# Recognition of a methyltransferase surface by a minibinder

The binder covers a long loop of methylated-DNA--protein-cysteine methyltransferase from Atopobiaceae, together with adjoining strands and helices. The loop is rich in glycine and aromatic residues, and the helices present positively charged arginines.

Target sequence: MYLTEYRTPTIGTLTLASDGTGVTGCWFNNGRYFGYGVNESMERSDSLAVFDRVRRWLDRYFAGETPDPRELTLTARATEFQLRVREAMLDIPYGQTTTYGAIAKRLEAETGRRQSARAVGGAVGRNPLCLIVPCHRVIGSNGSLTGFGGGIDTKVRLLEHEGAMRDGFWRPKRGTAL

Starting minibinder, 65 residues: SVAERKRYIRAAMRESMAAYDARGDDDDGPDGPNGVVVRARLSSDDPEPRDYTFSELFRLMVALQ

Predicted starting complex, target first:
Amino acid sequence: MYLTEYRTPTIGTLTLASDGTGVTGCWFNNGRYFGYGVNESMERSDSLAVFDRVRRWLDRYFAGETPDPRELTLTARATEFQLRVREAMLDIPYGQTTTYGAIAKRLEAETGRRQSARAVGGAVGRNPLCLIVPCHRVIGSNGSLTGFGGGIDTKVRLLEHEGAMRDGFWRPKRGTAL
Amino acid sequence: SVAERKRYIRAAMRESMAAYDARGDDDDGPDGPNGVVVRARLSSDDPEPRDYTFSELFRLMVALQ
């Protein structure tokens, strides 16, 4: 596993991880899920081609462009349930939001089985590809801004950057509601 | 040595992640992986095991790079 850092212009530093082929991690260094999914030694490598692609993608995002996360090769390990939640998050357009309940309904339609908004929240929080897989675009059905591993302030800043903040969104005091 | 510390930290991280992953997605809790605490030594020089969260272990691993 390889790692590097990316300094964002406004919201702190990301740690990027790769298996050499694809992106396996993208975390805000102060997030509660920092490093989730890593089970082996990391080696610093600032010049990998995959990291150059991720840096260009991030440069475009922070410059106000809407780069497609599917341009990147994403190789982070996940269960089948987590992959379905990842696909649902990848489908949330830039500048828009969805809810944990709406994702659960989508997965219920796909699998024919009842799905839990709470379990969706767990998979969203376990997302090892923060920002690239847009977990910040998932909010509570009541407008709660909980459930982002990078913290509520960072979630608000990302949503503001994308023009996705709405009146009725609110900051929970702690992560009491996923 | 640094190599020994990396080996111990990696083993503790694997234990921590396995315990967290066993909880399933619907039992994540408000602290995520940091709701799991593992008791470990991080070198043969440590006098006794200590409690660590996953993020503490990962930060230690990153600091050794």

The binder's first helix runs along target residues Tyr36 to Ser41, its second lies against target Phe34 and Gly35, and an acidic loop faces target Arg118 and Arg126. All structures and binding effects described here are computed, not measured. Each variant is made from the running best, initially the starting design, and compared with it.

## 1. Arg10→Gln/Asp25→Gly

Binder Arg10 touches target Glu40 and hydrogen-bonds to Ser41. In the binder's loop, Asp25 contacts target Phe81, Gln82 and Ala119 and forms a salt bridge with Arg126. The variant comes out about level in the prediction and is not kept. Gln10 rests against the same neighbors, while Gly25 offers only a backbone hydrogen bond to target Arg126. The mutations could be individually neutral or could cancel.

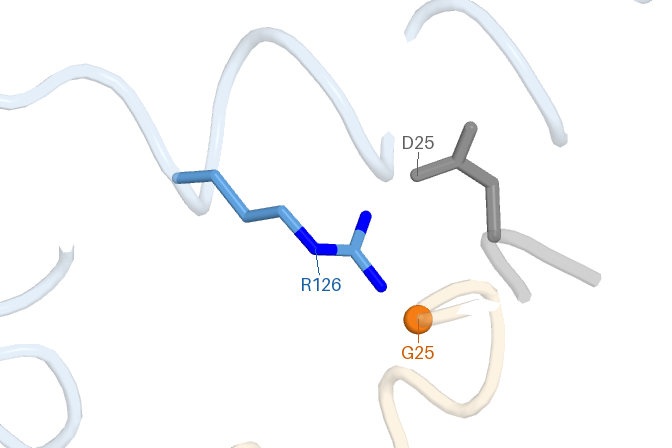
Asp25→Gly near target Arg126, with the old binder laid onto the new pose; close-ups show the old side chain in gray, the new in orange and target residues in blue. Each close-up shows one of several predicted models, with close polar atoms joined by dashes; some don't hold up in repeat predictions, and the text doesn't count them.

## 2. Arg10→Gln/Pro33→Ile

Binder Arg10 meets target Glu40 and Ser41, and binder Pro33, in the loop, leans on target Tyr33. The pair is predicted to boost binding and becomes the running best. Gln10 hydrogen-bonds to target Ser41, while Ile33 keeps the tyrosine contact and adds a backbone hydrogen bond to target Arg32. This comparison alone cannot divide the credit.

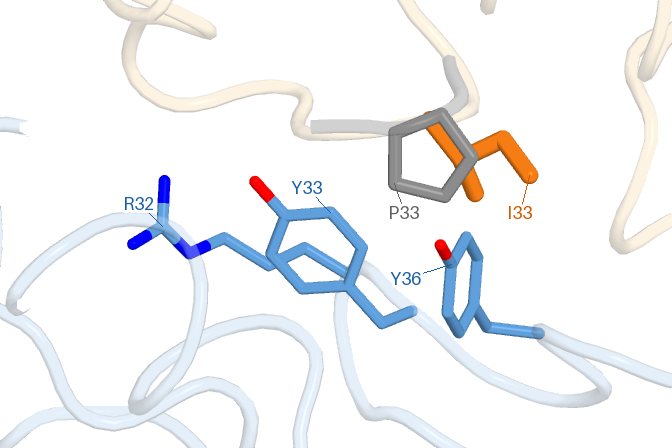
Pro33→Ile beside target Arg32, Tyr33 and Tyr36.

## 3. Ile33→Pro

Binder Ile33, which contacts target Arg32 and Tyr33, reverts to proline. The reversion is computed to be favorable and is carried forward. Pro33 gives up the backbone hydrogen bond but touches target Tyr33 and Tyr36, and its ring may steady the loop. Only Arg10→Gln now separates the running best from the start, so glutamine accounts for the net gain. This suggests that Asp25→Gly offsets that gain in variant 1.

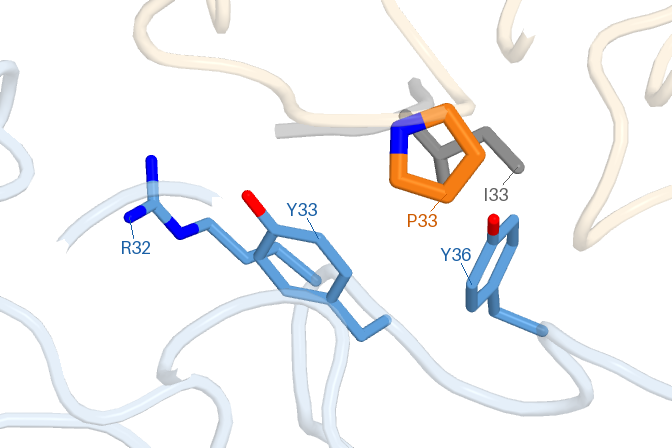
Ile33→Pro beside target Arg32, Tyr33 and Tyr36.

## 4. Phe54→His

Phe54, in the binder's second helix, lies against target Gly35 and Tyr36. Histidine comes out ahead in the prediction and joins the running best. It hydrogen-bonds to the backbone of target Gly35 and Val38, and neighboring binder Ser55 gains contact with target Phe34. The likely advantage is that an imidazole ring can satisfy exposed peptide groups that a phenyl ring merely covers.

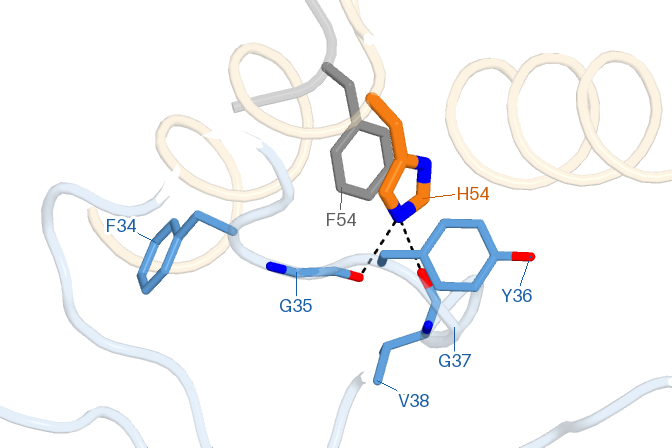
Phe54→His against target residues Phe34 to Val38.

## 5. Gln65→Ser

The binder's C-terminal Gln65 touches target Leu3. Predicted binding is essentially unchanged with serine, and glutamine stays. Ser65 instead contacts target Met42 and hydrogen-bonds to its backbone, apparently an even trade at the edge of the interface.

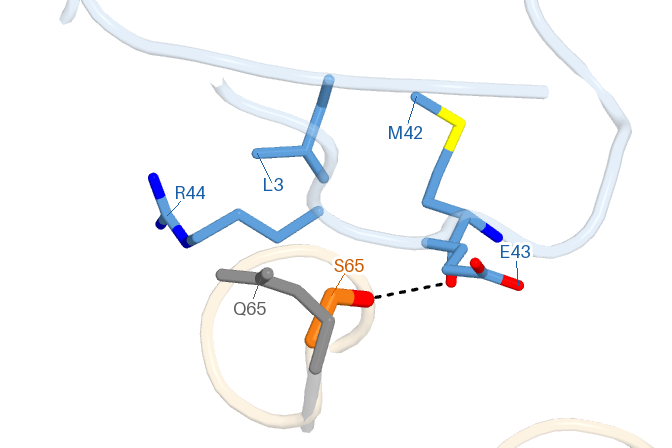
Gln65→Ser near target Leu3, Met42, Glu43 and Arg44.

## 6. Asp31→Asn/Arg59→Pro

Binder Asp31, in the loop, only grazes target Arg32. Binder Arg59, in the second helix, lies against target Phe34 and hydrogen-bonds to the backbone of Asn29. The variant is predicted to diminish binding sharply, and no reliable bound structure emerges. Proline is the likelier cause, since it removes the arginine side chain and tends to break helices, but neither mutation is tested alone.

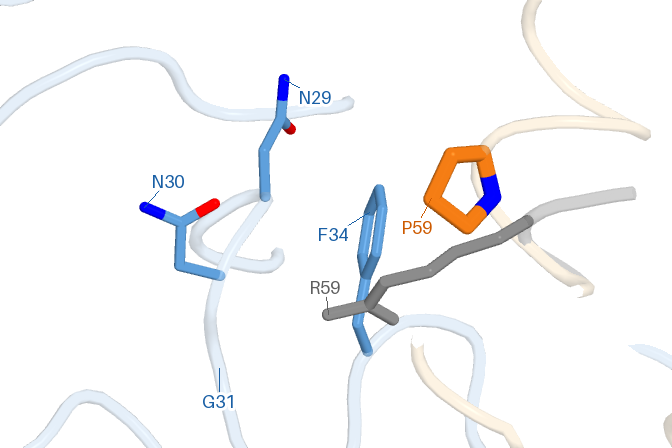
Arg59→Pro with target Asn29, Asn30, Gly31 and Phe34.

## 7. Tyr20→Gly/Pro30→Lys

Tyr20, in the binder's first helix, sits among target Tyr33, Tyr36 and Arg126, whereas binder Pro30, in the loop, has no consistent partner. The variant comes out far behind in the prediction. Neither new residue holds a target contact, and binder Asp28 loses its salt bridge to target Arg126. Removing the aromatic ring is a plausible cause, though either mutation could also loosen the binder's backbone.

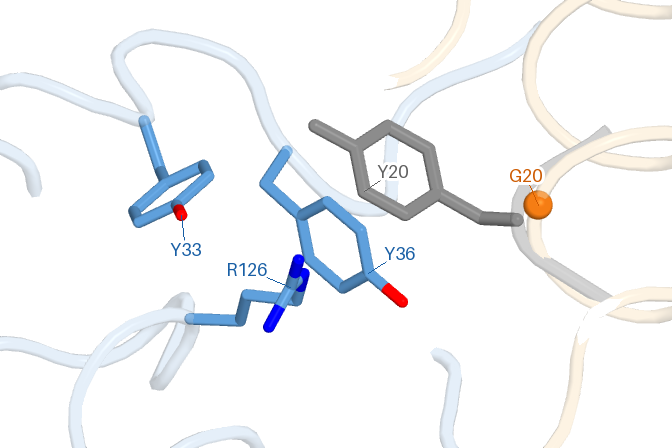
Tyr20→Gly facing target Tyr33, Tyr36 and Arg126.

## 8. His54→Ala

Binder His54 hydrogen-bonds to the backbone of target Gly35 and Val38. Alanine is computed to be strongly unfavorable. Its methyl group makes no lasting contact with the target. Taken with variant 4, this suggests that the position needs enough size to reach the target loop and benefits from polar atoms once there.

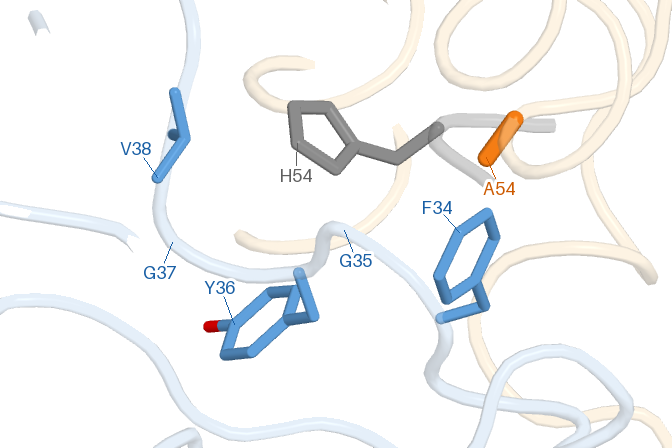
His54→Ala opposite target residues Phe34 to Val38.

## 9. Asp27→Val

Asp27, in the binder's acidic loop, forms a salt bridge with target Arg118. The mutation is computed to be roughly neutral and is not adopted. Val27 still reaches that arginine through a backbone hydrogen bond, and binder Arg14 gains a salt bridge to target Glu40. The original ion pair may be worth little in water, or the new contacts may compensate.

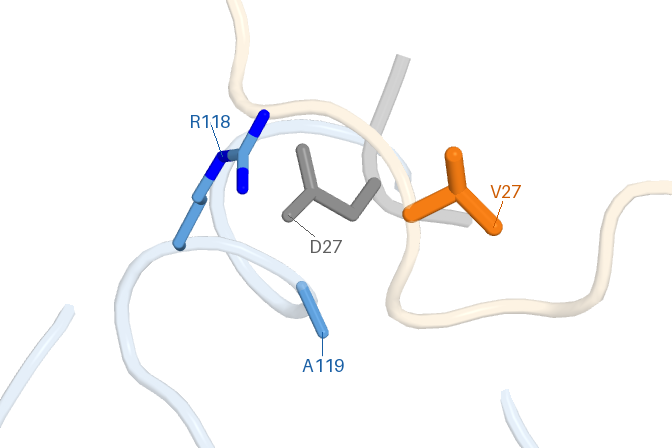
Asp27→Val near target Arg118 and Ala119.

## 10. Met17→Thr

Met17, in the binder's first helix, stretches across target Tyr36, Gly37 and Asn39. Threonine is predicted to diminish binding. It hydrogen-bonds to Asn39 but loses the other partners, and binder His54 loses its bond to target Gly35. A short, branched side chain probably cannot cover this stretch as methionine does.

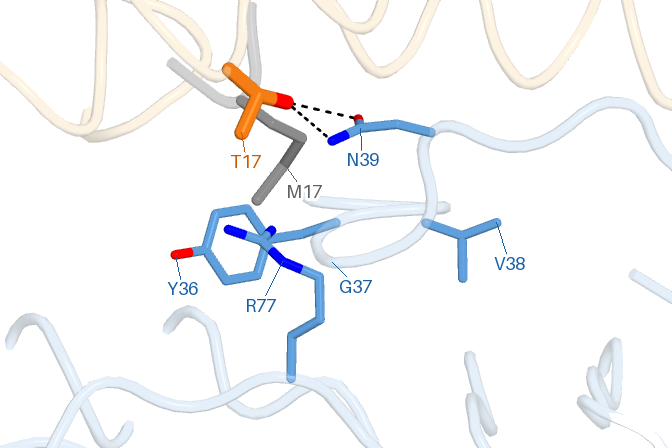
Met17→Thr beside target residues Tyr36 to Asn39 and Arg77.

## 11. Asp25→Thr/Phe58→His

In the running best, binder Asp25 only brushes target Phe81 and Ala119. Binder Phe58, in the second helix, nestles among target Trp27, Phe34, Gly35, Val38 and Met42. The prediction puts this variant far behind, with no dependable placement on the target. A polar histidine in that hydrophobic hollow is the more probable cause, although the loop mutation may contribute.

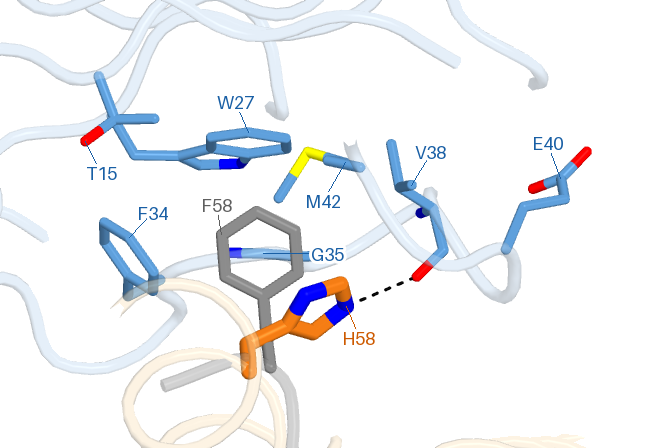
Phe58→His with surrounding target residues, including Trp27, Phe34, Val38 and Met42.

## 12. Gln65→Asn

Binder Gln65, in contact with target Leu3, is shortened by one methylene. Predicted binding stays about the same, so the running best stands. Asn65 touches target Leu3 and Glu43 and hydrogen-bonds to Met42 and Arg44. The added contacts bring no evident benefit, perhaps because a chain end is mobile and well hydrated.

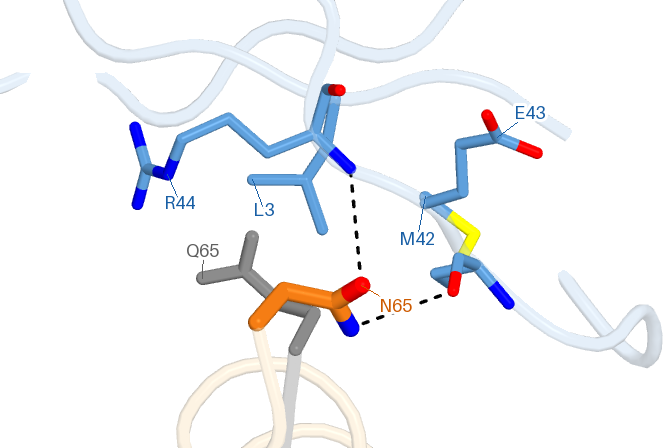
Gln65→Asn near target Leu3, Met42, Glu43 and Arg44.

## 13. Met13→Trp

Met13, in the binder's first helix, fits against target Val38 and Asn39. Tryptophan is predicted to diminish binding greatly. The complex cannot be modelled with confidence, so contacts offer no explanation. The rigid indole may simply be too large for the space between binder helix and target loop.

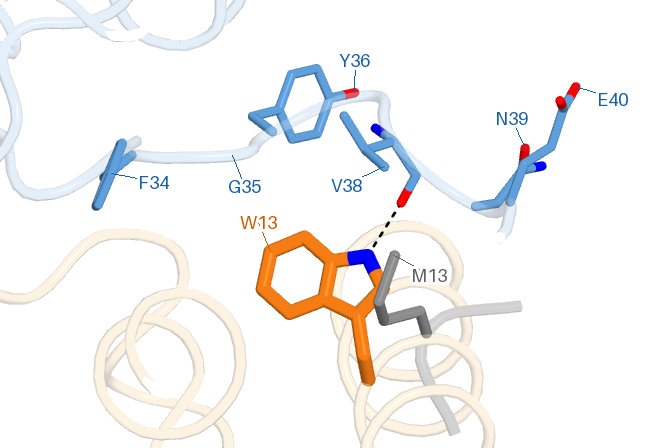
Met13→Trp with nearby target residues, including Phe34, Val38 and Asn39.

## 14. Met17→Tyr

Binder Met17 spans target Tyr36, Gly37 and Asn39. Tyrosine here is computed to be highly unfavorable. It keeps those partners and adds target Arg77, but binder Lys6 loses its hydrogen bond to target Met42, and binder Met13 parts from target Val38. The local contacts do not explain so large a loss, though the bulky ring may disturb how the helix sits.

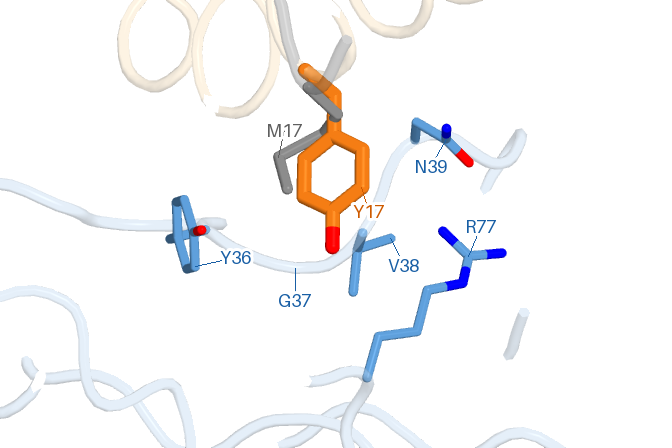
Met17→Tyr beside target residues Tyr36 to Asn39 and Arg77.

## 15. Gly29→Asp

Gly29, in the binder's loop, makes only glancing contact with target Arg118. Aspartate comes out behind in the prediction. It skims target Arg32 and Tyr33 without forming a salt bridge. The loop may depend on glycine's backbone freedom, or another negative charge may repel the preceding aspartates.

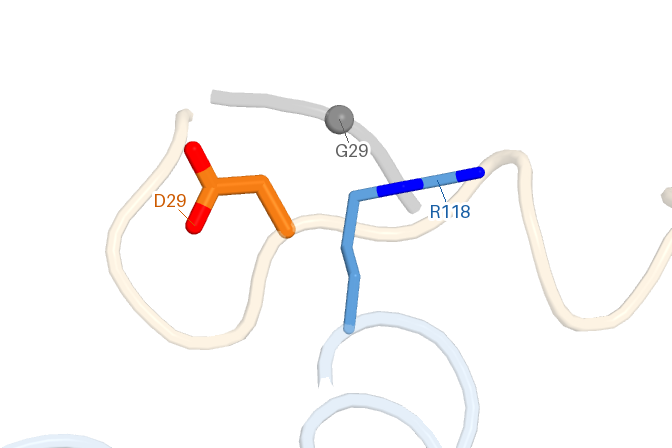
Gly29→Asp near target Arg118.

## 16. Met17→Tyr/Asp28→Ser

Binder Met17 covers target Tyr36, Gly37 and Asn39, while binder Asp28, in the loop, hydrogen-bonds to target Tyr33 and pairs with Arg126. The combination is computed to be strongly unfavorable. Tyr17 lacks the contact with target Tyr36, and Ser28 retains neither the hydrogen bond nor the salt bridge. Because Met17→Tyr alone carries a large predicted penalty, the effect of serine remains uncertain.

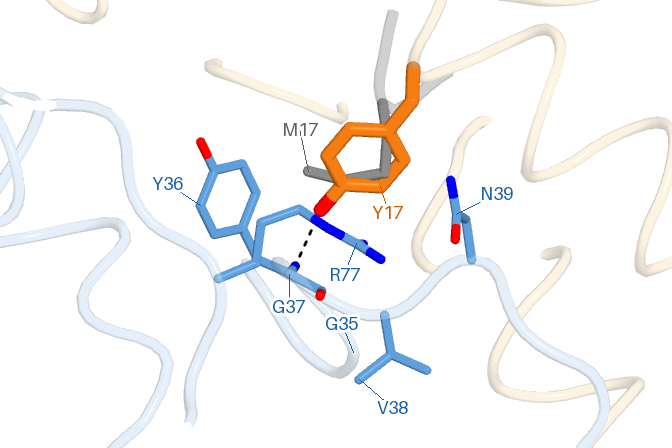
Met17→Tyr in the double mutant, with target residues Gly35 to Asn39 and Arg77.

## What the target wants from a binder

The best design overall is variant 4, which carries Arg10→Gln/Phe54→His. It comes out far ahead of the start in the prediction, with a confidently modelled interface.

Final sequence: SVAERKRYIQAAMRESMAAYDARGDDDDGPDGPNGVVVRARLSSDDPEPRDYTHSELFRLMVALQ

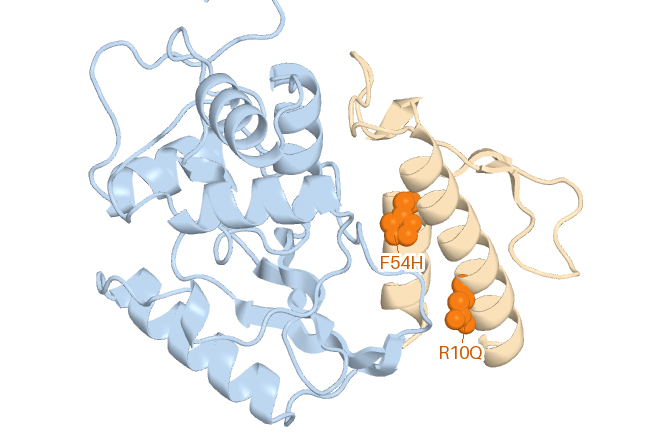
The whole final complex, with the target in pale blue, the binder in pale orange and side chains that differ from the start as orange spheres.

The predictions favor a binder that matches both the shape and the exposed backbone of the target's Phe34 to Ser41 segment. The clearest preferences on the binder are histidine at 54 for backbone hydrogen bonds, glutamine over arginine at 10, proline over isoleucine at 33, and flexible methionines at 13 and 17.

Evidence from paired mutations is less direct. It supports a hydrophobic ring at binder position 58, tyrosine at 20 against the target's tyrosines and Arg126, and arginine at 59 beside target Phe34. Binder Asp28 complements target Arg126 in the model, but its contribution is not isolated. Binder positions 27 and 65 tolerate the replacements tried.

The predictions disfavor bulky aromatics at binder positions 13 and 17, threonine at 17, alanine at 54 and aspartate in place of Gly29. Proline or glycine within the contacting helices is probably also best avoided.